Interviewer: The target is a bacterial carboxymuconolactone decarboxylase-like domain-containing protein, with this sequence: MGEQTALNQKRMELLKKFRSAAPDFMAAEFGVLQKVYSEGALAVKVKRLMSLAIALRAGCINCILSQTQYALDAGATREEILETIEVVVAMSGTTGIAESLRVIEYLDEQGKL

The binder is a nanobody, numbered sequentially along its chain, and starts as: QVQLVESGGGLVQAGDSLRLSCAASGRTFPPYYEGWFRQALGKEREFVAVINWNDGKTYYTDSVKGRFTISRDNAKNTVYLQMNSLKPEDTAVYYCARGYEIVYNLETLVRYMDYWGQGTQVTVSS

The two are predicted to dock like this:
Amino acid sequence: MGEQTALNQKRMELLKKFRSAAPDFMAAEFGVLQKVYSEGALAVKVKRLMSLAIALRAGCINCILSQTQYALDAGATREEILETIEVVVAMSGTTGIAESLRVIEYLDEQGKL
Amino acid sequence: QVQLVESGGGLVQAGDSLRLSCAASGRTFPPYYEGWFRQALGKEREFVAVINWNDGKTYYTDSVKGRFTISRDNAKNTVYLQMNSLKPEDTAVYYCARGYEIVYNLETLVRYMDYWGQGTQVTVSS
């Protein structure tokens, strides 16, 4: 199992523990996510690519991995993910490249680079 | 922790019907998807039928459309799979599962299911 894939699986396992530890809080947060990631004026794919860009700008490892996978599941192509990275680099410079290497490794591990 | 318990499996003949039940217990809140997966001997676990708890929509893998029906009883915290016109190809261990990840690709849904039952065997003889 690749390193980034293993980190993403650990994120999912820890979320189960968090839901058990704080169910009312996590239910409220889950309600927000259900509203955001439904089809609306923006397609879910677009919202996931926006979320990936935000995660890359923030440098959040767990967010980068989860939003990359969510974008793939929403039908984002390799090319659409790379273009999203290009937007991040335009806004962030070299730090955008550095954070995006995690996306490159994750895609490579999934056989999608 | 959430516990999921399947029941209703068994040995039947081709053309018969079965109804599977999945009772959920423990401290939890409603999932995003809940439903049924199956694993035939020597094969990968595959999506069969799920309900989206947010909007109530149901989804089925192509090989069971028109034959299987998923439903839920919120008062009993139970999800059902009505399996009609069973075929030998339906032979598998059937698992219920709940997922809290917001995803739309049903082919990868098994990856996002957080809680699994222990499974119930369905065997369809020819």
């Amino acid at each position: 199992m690749g390193e980034q894939t293993a980190l993403n699986q650990k994120r999912m396992e820890l979320l189960k523990k968090f839901r058990s530890a704080a169910p009312d809080f996590m239910a409220a947060e889950f309600g927000v996510l259900q509203k955001v990631y439904s089809e609306g004026a923006l397609a879910v794919k677009v919202k996931r690519l926006m979320s990936l860009a935000i995660a890359l700008r923030a440098g959040c490892i767990n967010c980068i991995l989860s939003q990359t996978q969510y974008a793939l599941d929403a039908g984002a192509t390799r090319e659409e993910i790379l273009e999203t990275i290009e937007v991040v680099v335009a806004m962030s410079g070299t730090t955008g490249i550095a954070e995006s290497l995690r996306v490159i490794e994750y895609l490579d591990e999934q056989g999608k680079l | 922790q959430v516990q999921l318990v399947e029941s209703g499996g068994g040995l039947v003949q081709a053309g018969d019907s079965l109804r599977l039940s999945c009772a959920a217990s423990g401290r939890t809140f409603p999932p995003y998807y809940e439903g049924w997966f199956r694993q035939a001997l020597g094969k990968e676990r595959e999506f069969v039928a799920v309900i989206n708890w947010n909007d109530g929509k149901t989804y089925y893998t192509d090989s069971v459309k028109g034959r299987f029906t998923i439903s839920r009883d919120n008062a009993k915290n139970t999800v059902y799979l009505q399996m009609n016109s069973l075929k030998p190809e339906d032979t598998a261990v059937y698992y219920c599962a709940r997922g809290y990840e917001i995803v739309y690709n049903l082919e990868t849904l098994v990856r996002y299911m957080d809680y699994w039952g222990q499974g119930t065997q369905v065997t369809v003889s020819s």

How does it sit on the target?

Designer: The prediction finds no settled placement for it. Every structure and binding effect here comes from computation rather than measurement.

Interviewer: The first trial changes the binder's Thr108 to Val, in CDR3. What happens?

Designer: It is predicted to stabilize the complex and becomes the best design so far. The nanobody now sits in a defined position, with Val108 grazing the target's Asp73. The mutation swaps a hydroxyl for a methyl, but so faint a contact hardly explains the gain.

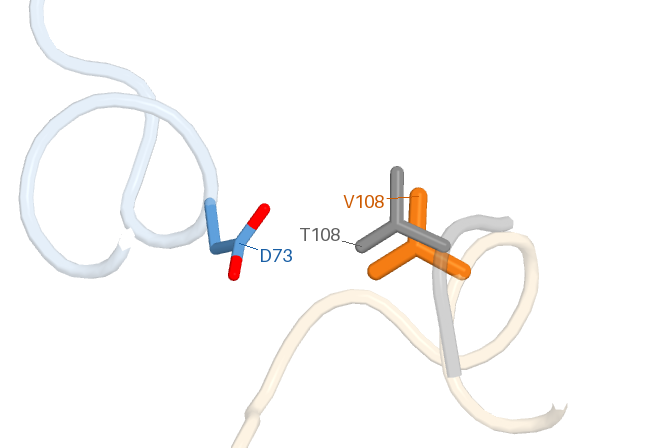
Thr108 to Val near the target's Asp73, with the old side chain gray, the new one orange and target residues blue. Dashes in these pictures mark polar contacts in a single prediction; the discussion ignores those that don't recur across predictions.

Interviewer: What about Phe29 to Val in CDR1, with Ile102 to Val in CDR3?

Designer: The pair is predicted to be harmless but brings no gain, so it is not kept. Val29 still meets the target's Pro23 and Ala27 but no longer reaches Arg19, Met26 or Phe30. Val102 retains isoleucine's contacts with the target's Phe30, Leu33, Gln34 and Tyr37, and its backbone hydrogen bond to Arg48.

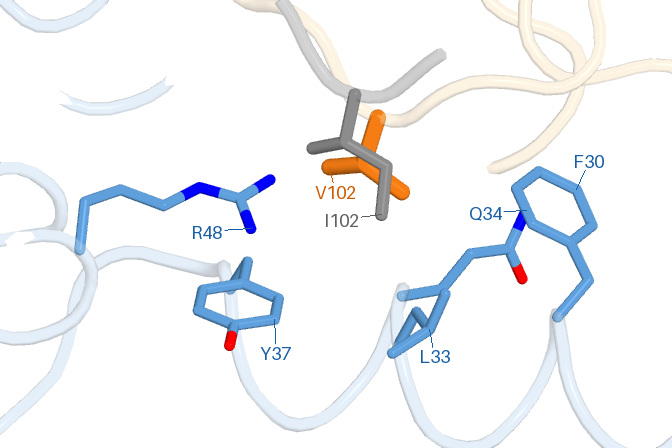
Ile102 to Val among the target's Phe30, Leu33, Gln34, Tyr37 and Arg48.

Interviewer: And Phe29 to Ile, with Tyr100 to Phe and Tyr112 to Trp in CDR3?

Designer: They are predicted to weaken binding, and the placement becomes uncertain. Tyr100 lay against the target's Arg19 and Phe30, while Tyr112 touched Met12 and hydrogen-bonded to Asp73. Tryptophan may not reproduce that bond, though any of the mutations could be responsible.

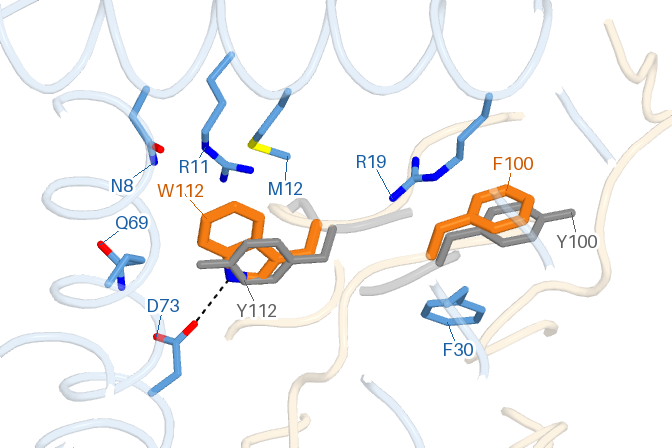
Tyr112 to Trp and Tyr100 to Phe, with the target's Met12, Arg19, Phe30 and Asp73.

Interviewer: Suppose Tyr112 to Trp comes with Phe29 to Val and Ile102 to Phe?

Designer: That comes out behind in the prediction, without a reliable placement. Val29 was tolerated earlier, so suspicion falls on Trp112 or on Phe102, whose ring may crowd the space beside the target's Leu33 and Tyr37.

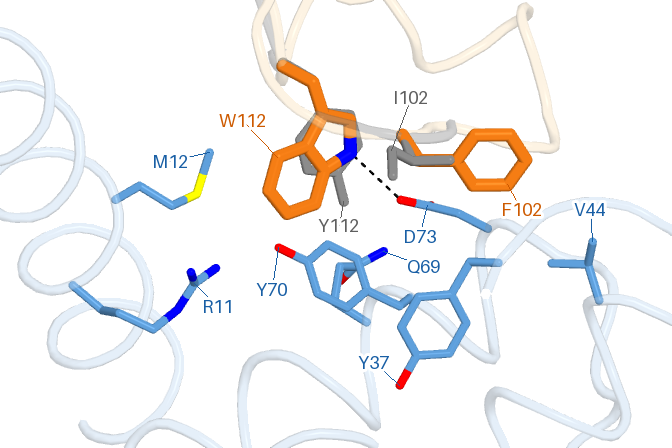
Ile102 to Phe and Tyr112 to Trp, with the target's Met12, Tyr37, Val44 and Asp73.

Interviewer: How do Phe29 to Tyr, Ile102 to Leu and Val108 to Ile fare?

Designer: They are predicted to be tolerated, leaving the best design so far unchanged. Tyr29 adds a hydrogen bond to the target's Arg19, and Ile108 presses more fully against Asp73. However, position 102 loses its bond to Arg48, the binder's Arg111 its salt bridge to Asp73, and Tyr115 its bond to the target's Ser20. Gains and losses may cancel.

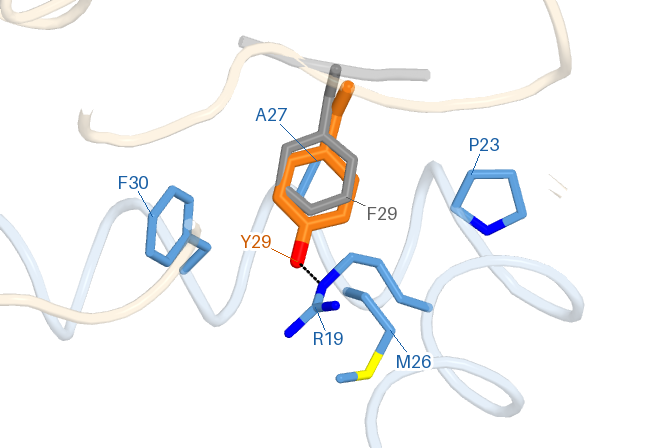
Phe29 to Tyr beside the target's Arg19, Pro23, Met26, Ala27 and Phe30.

Interviewer: What of Tyr104 to Ser, in CDR3, with Tyr112 to Phe?

Designer: This is predicted to destabilize the complex, and no clear placement remains. Tyr104 hydrogen-bonded to the backbone of the target's Tyr37, in a loop, and touched Val44. Serine may be too short to substitute, while Phe112 lacks the hydroxyl for bonding to the target's Asp73. Either could matter.

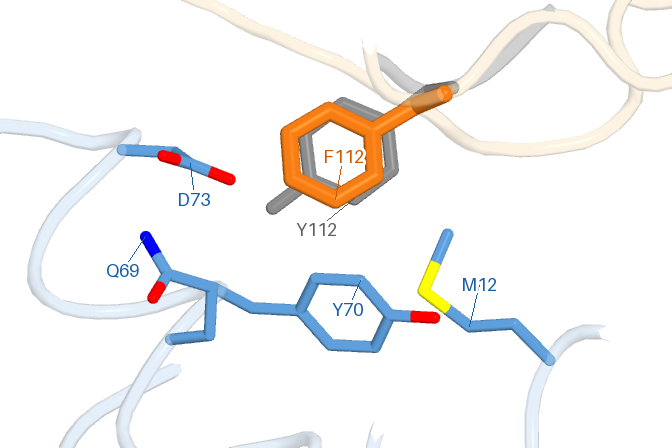
Tyr112 to Phe, laid onto the earlier design's pose, near the target's Met12, Tyr70 and Asp73.

Interviewer: In CDR1, what about Arg27 to His and Tyr32 to Ala?

Designer: They are predicted to leave binding about the same and are not adopted. His27 touches the target's Pro23 as arginine did, and Ala32 keeps Phe30 but loses Gln34. The binder's Asn54 gains a hydrogen bond to Gln34, and Val103 meets the target's Tyr70 and Asp73, perhaps compensating.

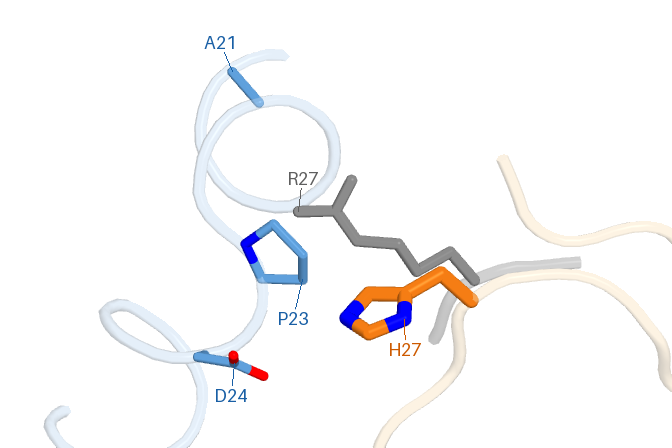
Arg27 to His near the target's Ala21, Pro23 and Asp24.

Interviewer: Take Pro31 to Met in CDR1, with Glu101 to Ile and Arg111 to Leu in CDR3.

Designer: The combination is predicted to be damaging, and the placement is lost. Pro31 only brushed the target's Phe30, but Glu101 hydrogen-bonded to Tyr70 and Arg111 paired with Asp73. Hydrocarbon side chains can make neither bond, a likely explanation.

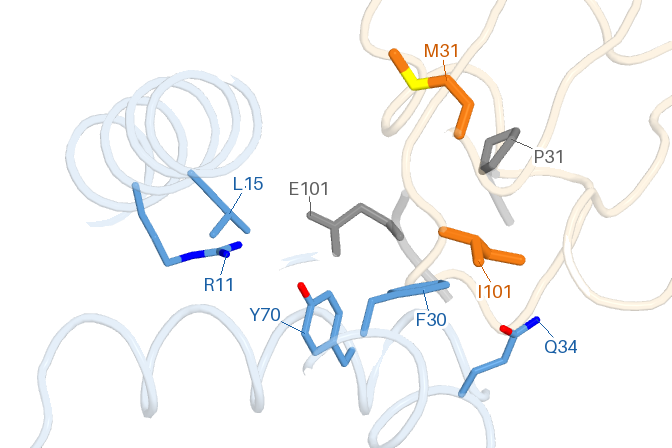
Glu101 to Ile and Pro31 to Met, with the target's Phe30, Gln34 and Tyr70.

Interviewer: And Tyr112 to Arg with Asp114 to Asn, both in CDR3?

Designer: They are predicted to weaken binding greatly, with no dependable placement. Asp114 contacted the target's Lys16 and formed a salt bridge with Arg19, which neutral asparagine cannot do. Position 112 also loses its ring, so the blame cannot be divided.

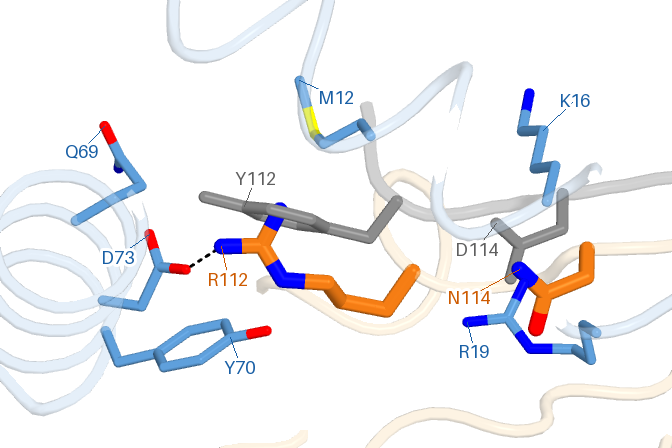
Tyr112 to Arg and Asp114 to Asn, with the target's Met12, Lys16, Arg19 and Asp73.

Interviewer: What does Asn105 to Tyr, in CDR3, do alone?

Designer: It is predicted to be harmful, leaving the placement unresolved. Asn105 made only glancing contact with the target's Asp73, so lost contacts explain little. The ring may simply be too bulky there.

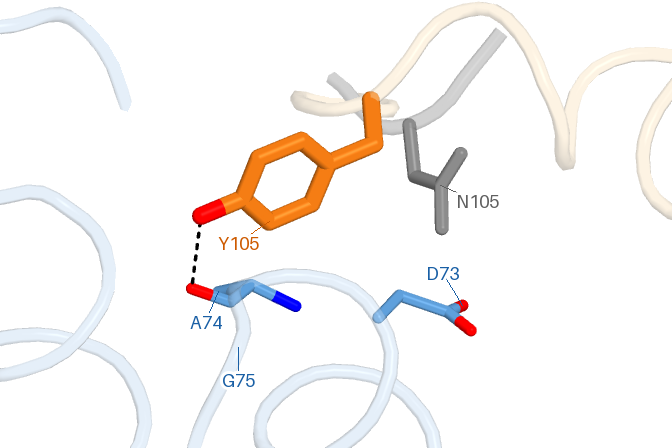
Asn105 to Tyr beside the target's Asp73, Ala74 and Gly75.

Interviewer: And Tyr112 to Lys by itself?

Designer: That comes out far behind in the prediction, with no convincing placement. A positive charge might seem suited to the target's Asp73, but tyrosine offers both a hydrogen bond to it and a ring against Met12. Every replacement tried loses the placement, suggesting that this combination matters.

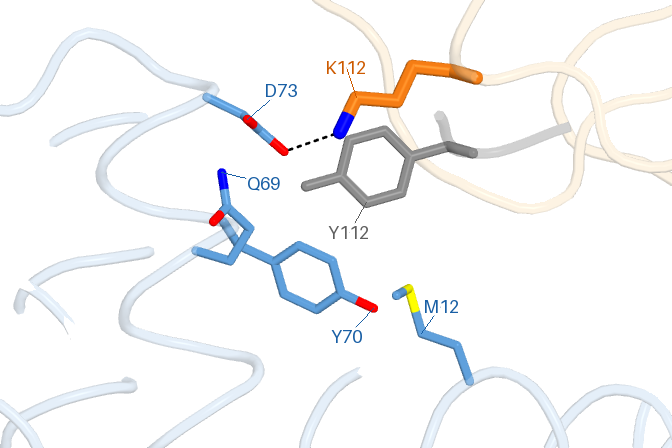
Tyr112 to Lys near the target's Met12, Gln69, Tyr70 and Asp73.

Interviewer: How about Glu101 to Leu alone?

Designer: It is predicted to destabilize the complex severely, and the nanobody again has no settled position. Leucine could lie against the target's Tyr70 but cannot hydrogen-bond to it as glutamate did, so the carboxylate appears important.

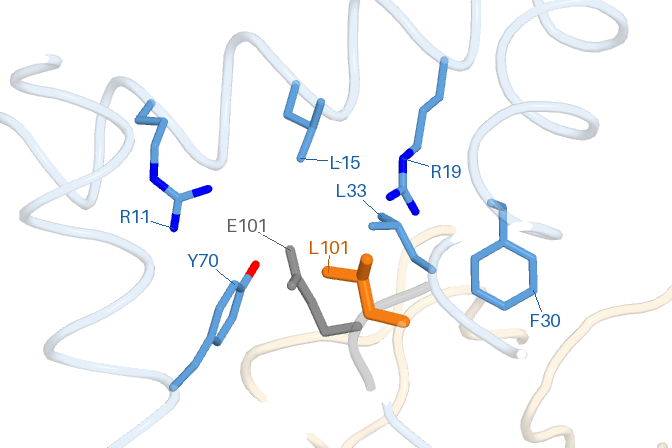
Glu101 to Leu near the target's Leu15, Arg19, Phe30 and Tyr70.

Interviewer: What happens with Ile102 to Val and Asp114 to Glu?

Designer: They are predicted to strengthen binding greatly, and both enter the best design so far. Val102 preserves isoleucine's contacts. The longer Glu114 keeps the backbone bond to the target's Lys16 and the salt bridge to Arg19, and now also lies along Arg19. The binder's Tyr100 gains a backbone bond to Arg19 while leaving the target's Phe30, and Asn105 bonds to the backbone of Asp73. Val102 appeared in a neutral trial, which points toward Glu114 without isolating it.

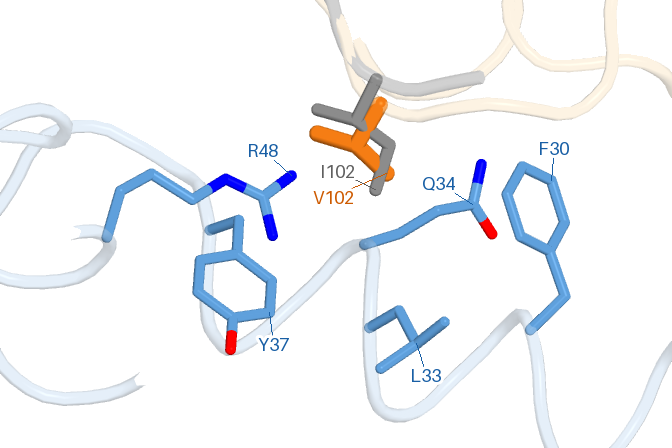
Ile102 to Val against the target's Phe30, Leu33, Gln34, Tyr37 and Arg48.

Interviewer: From there, what about Glu101 to Lys and Arg111 to Lys?

Designer: These are predicted to be very damaging, and the placement dissolves. Lys101 reverses the charge of the group that bonded to the target's Tyr70, and lysine at 111 may pair less well than arginine with Asp73. Their effects are not separated.

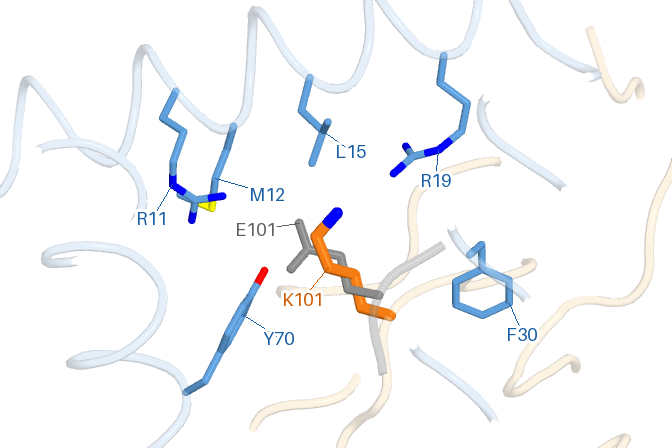
Glu101 to Lys near the target's Arg11, Arg19 and Tyr70.

Interviewer: And Tyr100 to Trp with Glu101 to Asp?

Designer: This pair is predicted to be advantageous and is carried forward. Trp100 gives up the backbone bond to the target's Arg19, but its broader ring spans Arg19 and Phe30. Asp101 keeps the hydrogen bond to the target's Tyr70 and nestles against it, as the binder's Val103 now does, although Val102 leaves Leu33. Closer packing may explain the gain, with neither mutation credited alone.

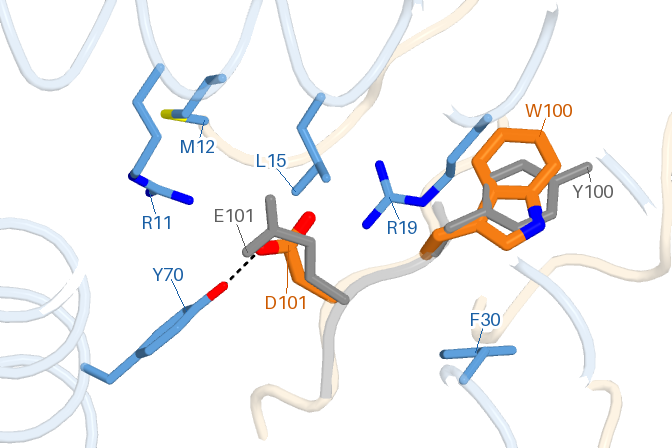
Glu101 to Asp and Tyr100 to Trp, with the target's Arg19, Phe30 and Tyr70.

Interviewer: Suppose Asp101 to Glu is combined with Arg111 to Lys?

Designer: The result falls far behind in the prediction. Glu101 still bonds to the target's Tyr70 and adds a salt bridge to Arg19, while Lys111 still pairs with Asp73. Some packing against Tyr70 disappears, but the contacts do not explain so large a drop. Glu101 served in earlier designs, so Lys111 is a suspect.

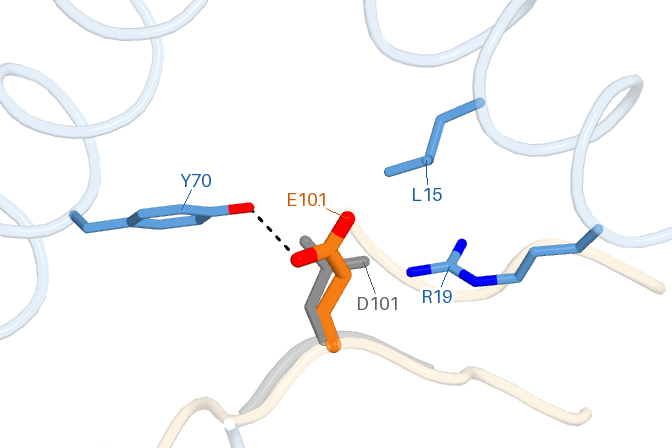
Asp101 to Glu near the target's Leu15, Arg19 and Tyr70.

Interviewer: What about Pro30 to Gly in CDR1 and Tyr115 to Lys in CDR3?

Designer: They are predicted to weaken binding sharply. Gly30, like proline, just skims the target's Phe30. Tyr115 rested against the target's Lys16, whereas Lys115 makes no lasting contact, and Glu114 loses its backbone bond to Lys16. Charge repulsion could contribute, as could a more flexible CDR1.

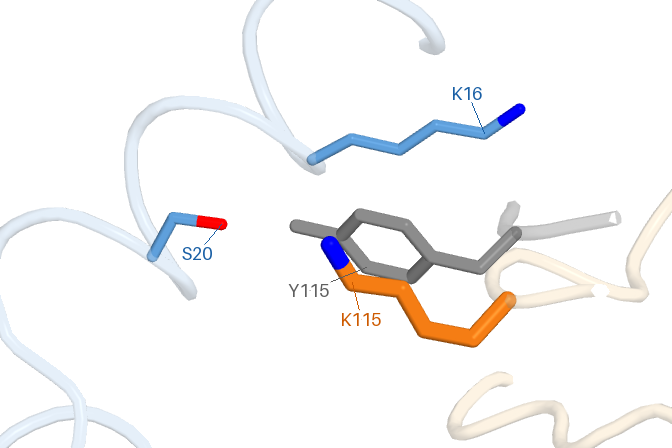
Tyr115 to Lys beside the target's Lys16 and Ser20.

Interviewer: And Phe29 to Tyr, with Tyr104 to Asn and Leu106 to Pro in CDR3?

Designer: Together they are predicted to be helpful, and all are kept. Tyr29 covers the same helical patch as phenylalanine. Asn104 preserves the hydrogen bond to the backbone of the target's Tyr37 but loses the packing there and at Val44, while the binder's Val102 trades Tyr37 for Leu33. Neither leucine nor proline at 106 holds a steady contact. Proline might stiffen the loop, but the contacts leave the gain unexplained.

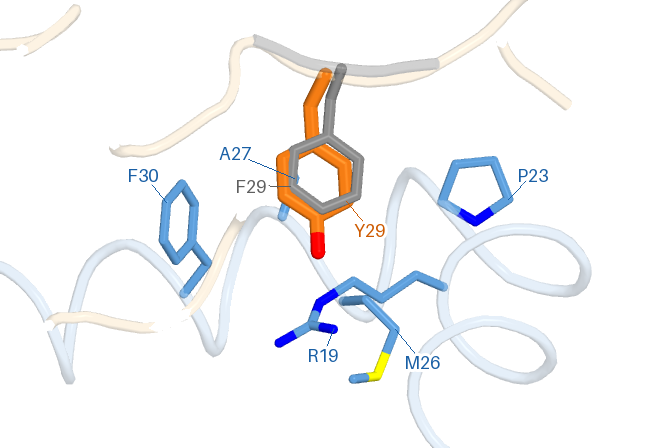
Phe29 to Tyr against the target's Arg19, Pro23, Met26, Ala27 and Phe30.

Interviewer: Which design is best overall?

Designer: That one, which is predicted to bind far more strongly than the start and has a confidently modelled interface. It carries Tyr29, Trp100, Asp101, Val102, Asn104, Pro106, Val108 and Glu114: QVQLVESGGGLVQAGDSLRLSCAASGRTYPPYYEGWFRQALGKEREFVAVINWNDGKTYYTDSVKGRFTISRDNAKNTVYLQMNSLKPEDTAVYYCARGWDVVNNPEVLVRYMEYWGQGTQVTVSS

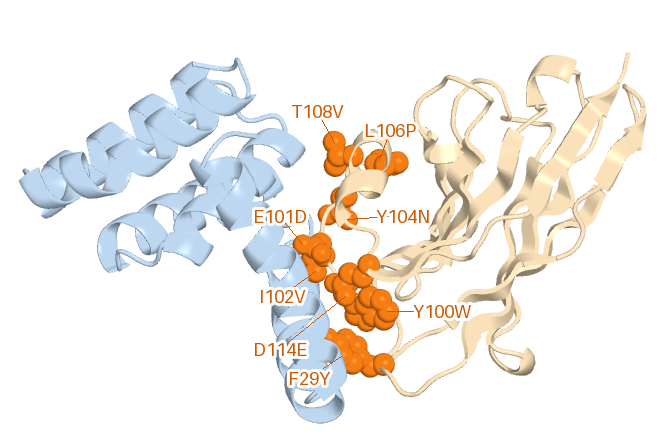
The whole final complex, with the target pale blue, the binder pale orange and side chains that differ from the start as orange spheres.

Interviewer: So what does this target want from a binder?

Designer: The predictions favor a CDR3 that combines polar anchors with packing across a mostly helical surface. The anchors are an acid at binder position 101 for the target's Tyr70, arginine at 111 and tyrosine at 112 for Asp73, and glutamate at 114 for Lys16 and Arg19. Aromatic rings at binder positions 29 and 100 cover the target's Arg19 and Phe30, a compact aliphatic side chain at 102 fits beside Leu33, and tyrosine at 115 rests on Lys16. Asparagines at binder positions 104 and 105 bond to the target's backbone, and valine is favored over threonine at 108.

The clearest things to avoid are leucine at 101, tyrosine at 105 and lysine at 112. Other replacements of Tyr112, lysine at 101, 111 or 115, and removing the charge at 114 also fare poorly in the predictions, though only alongside other mutations.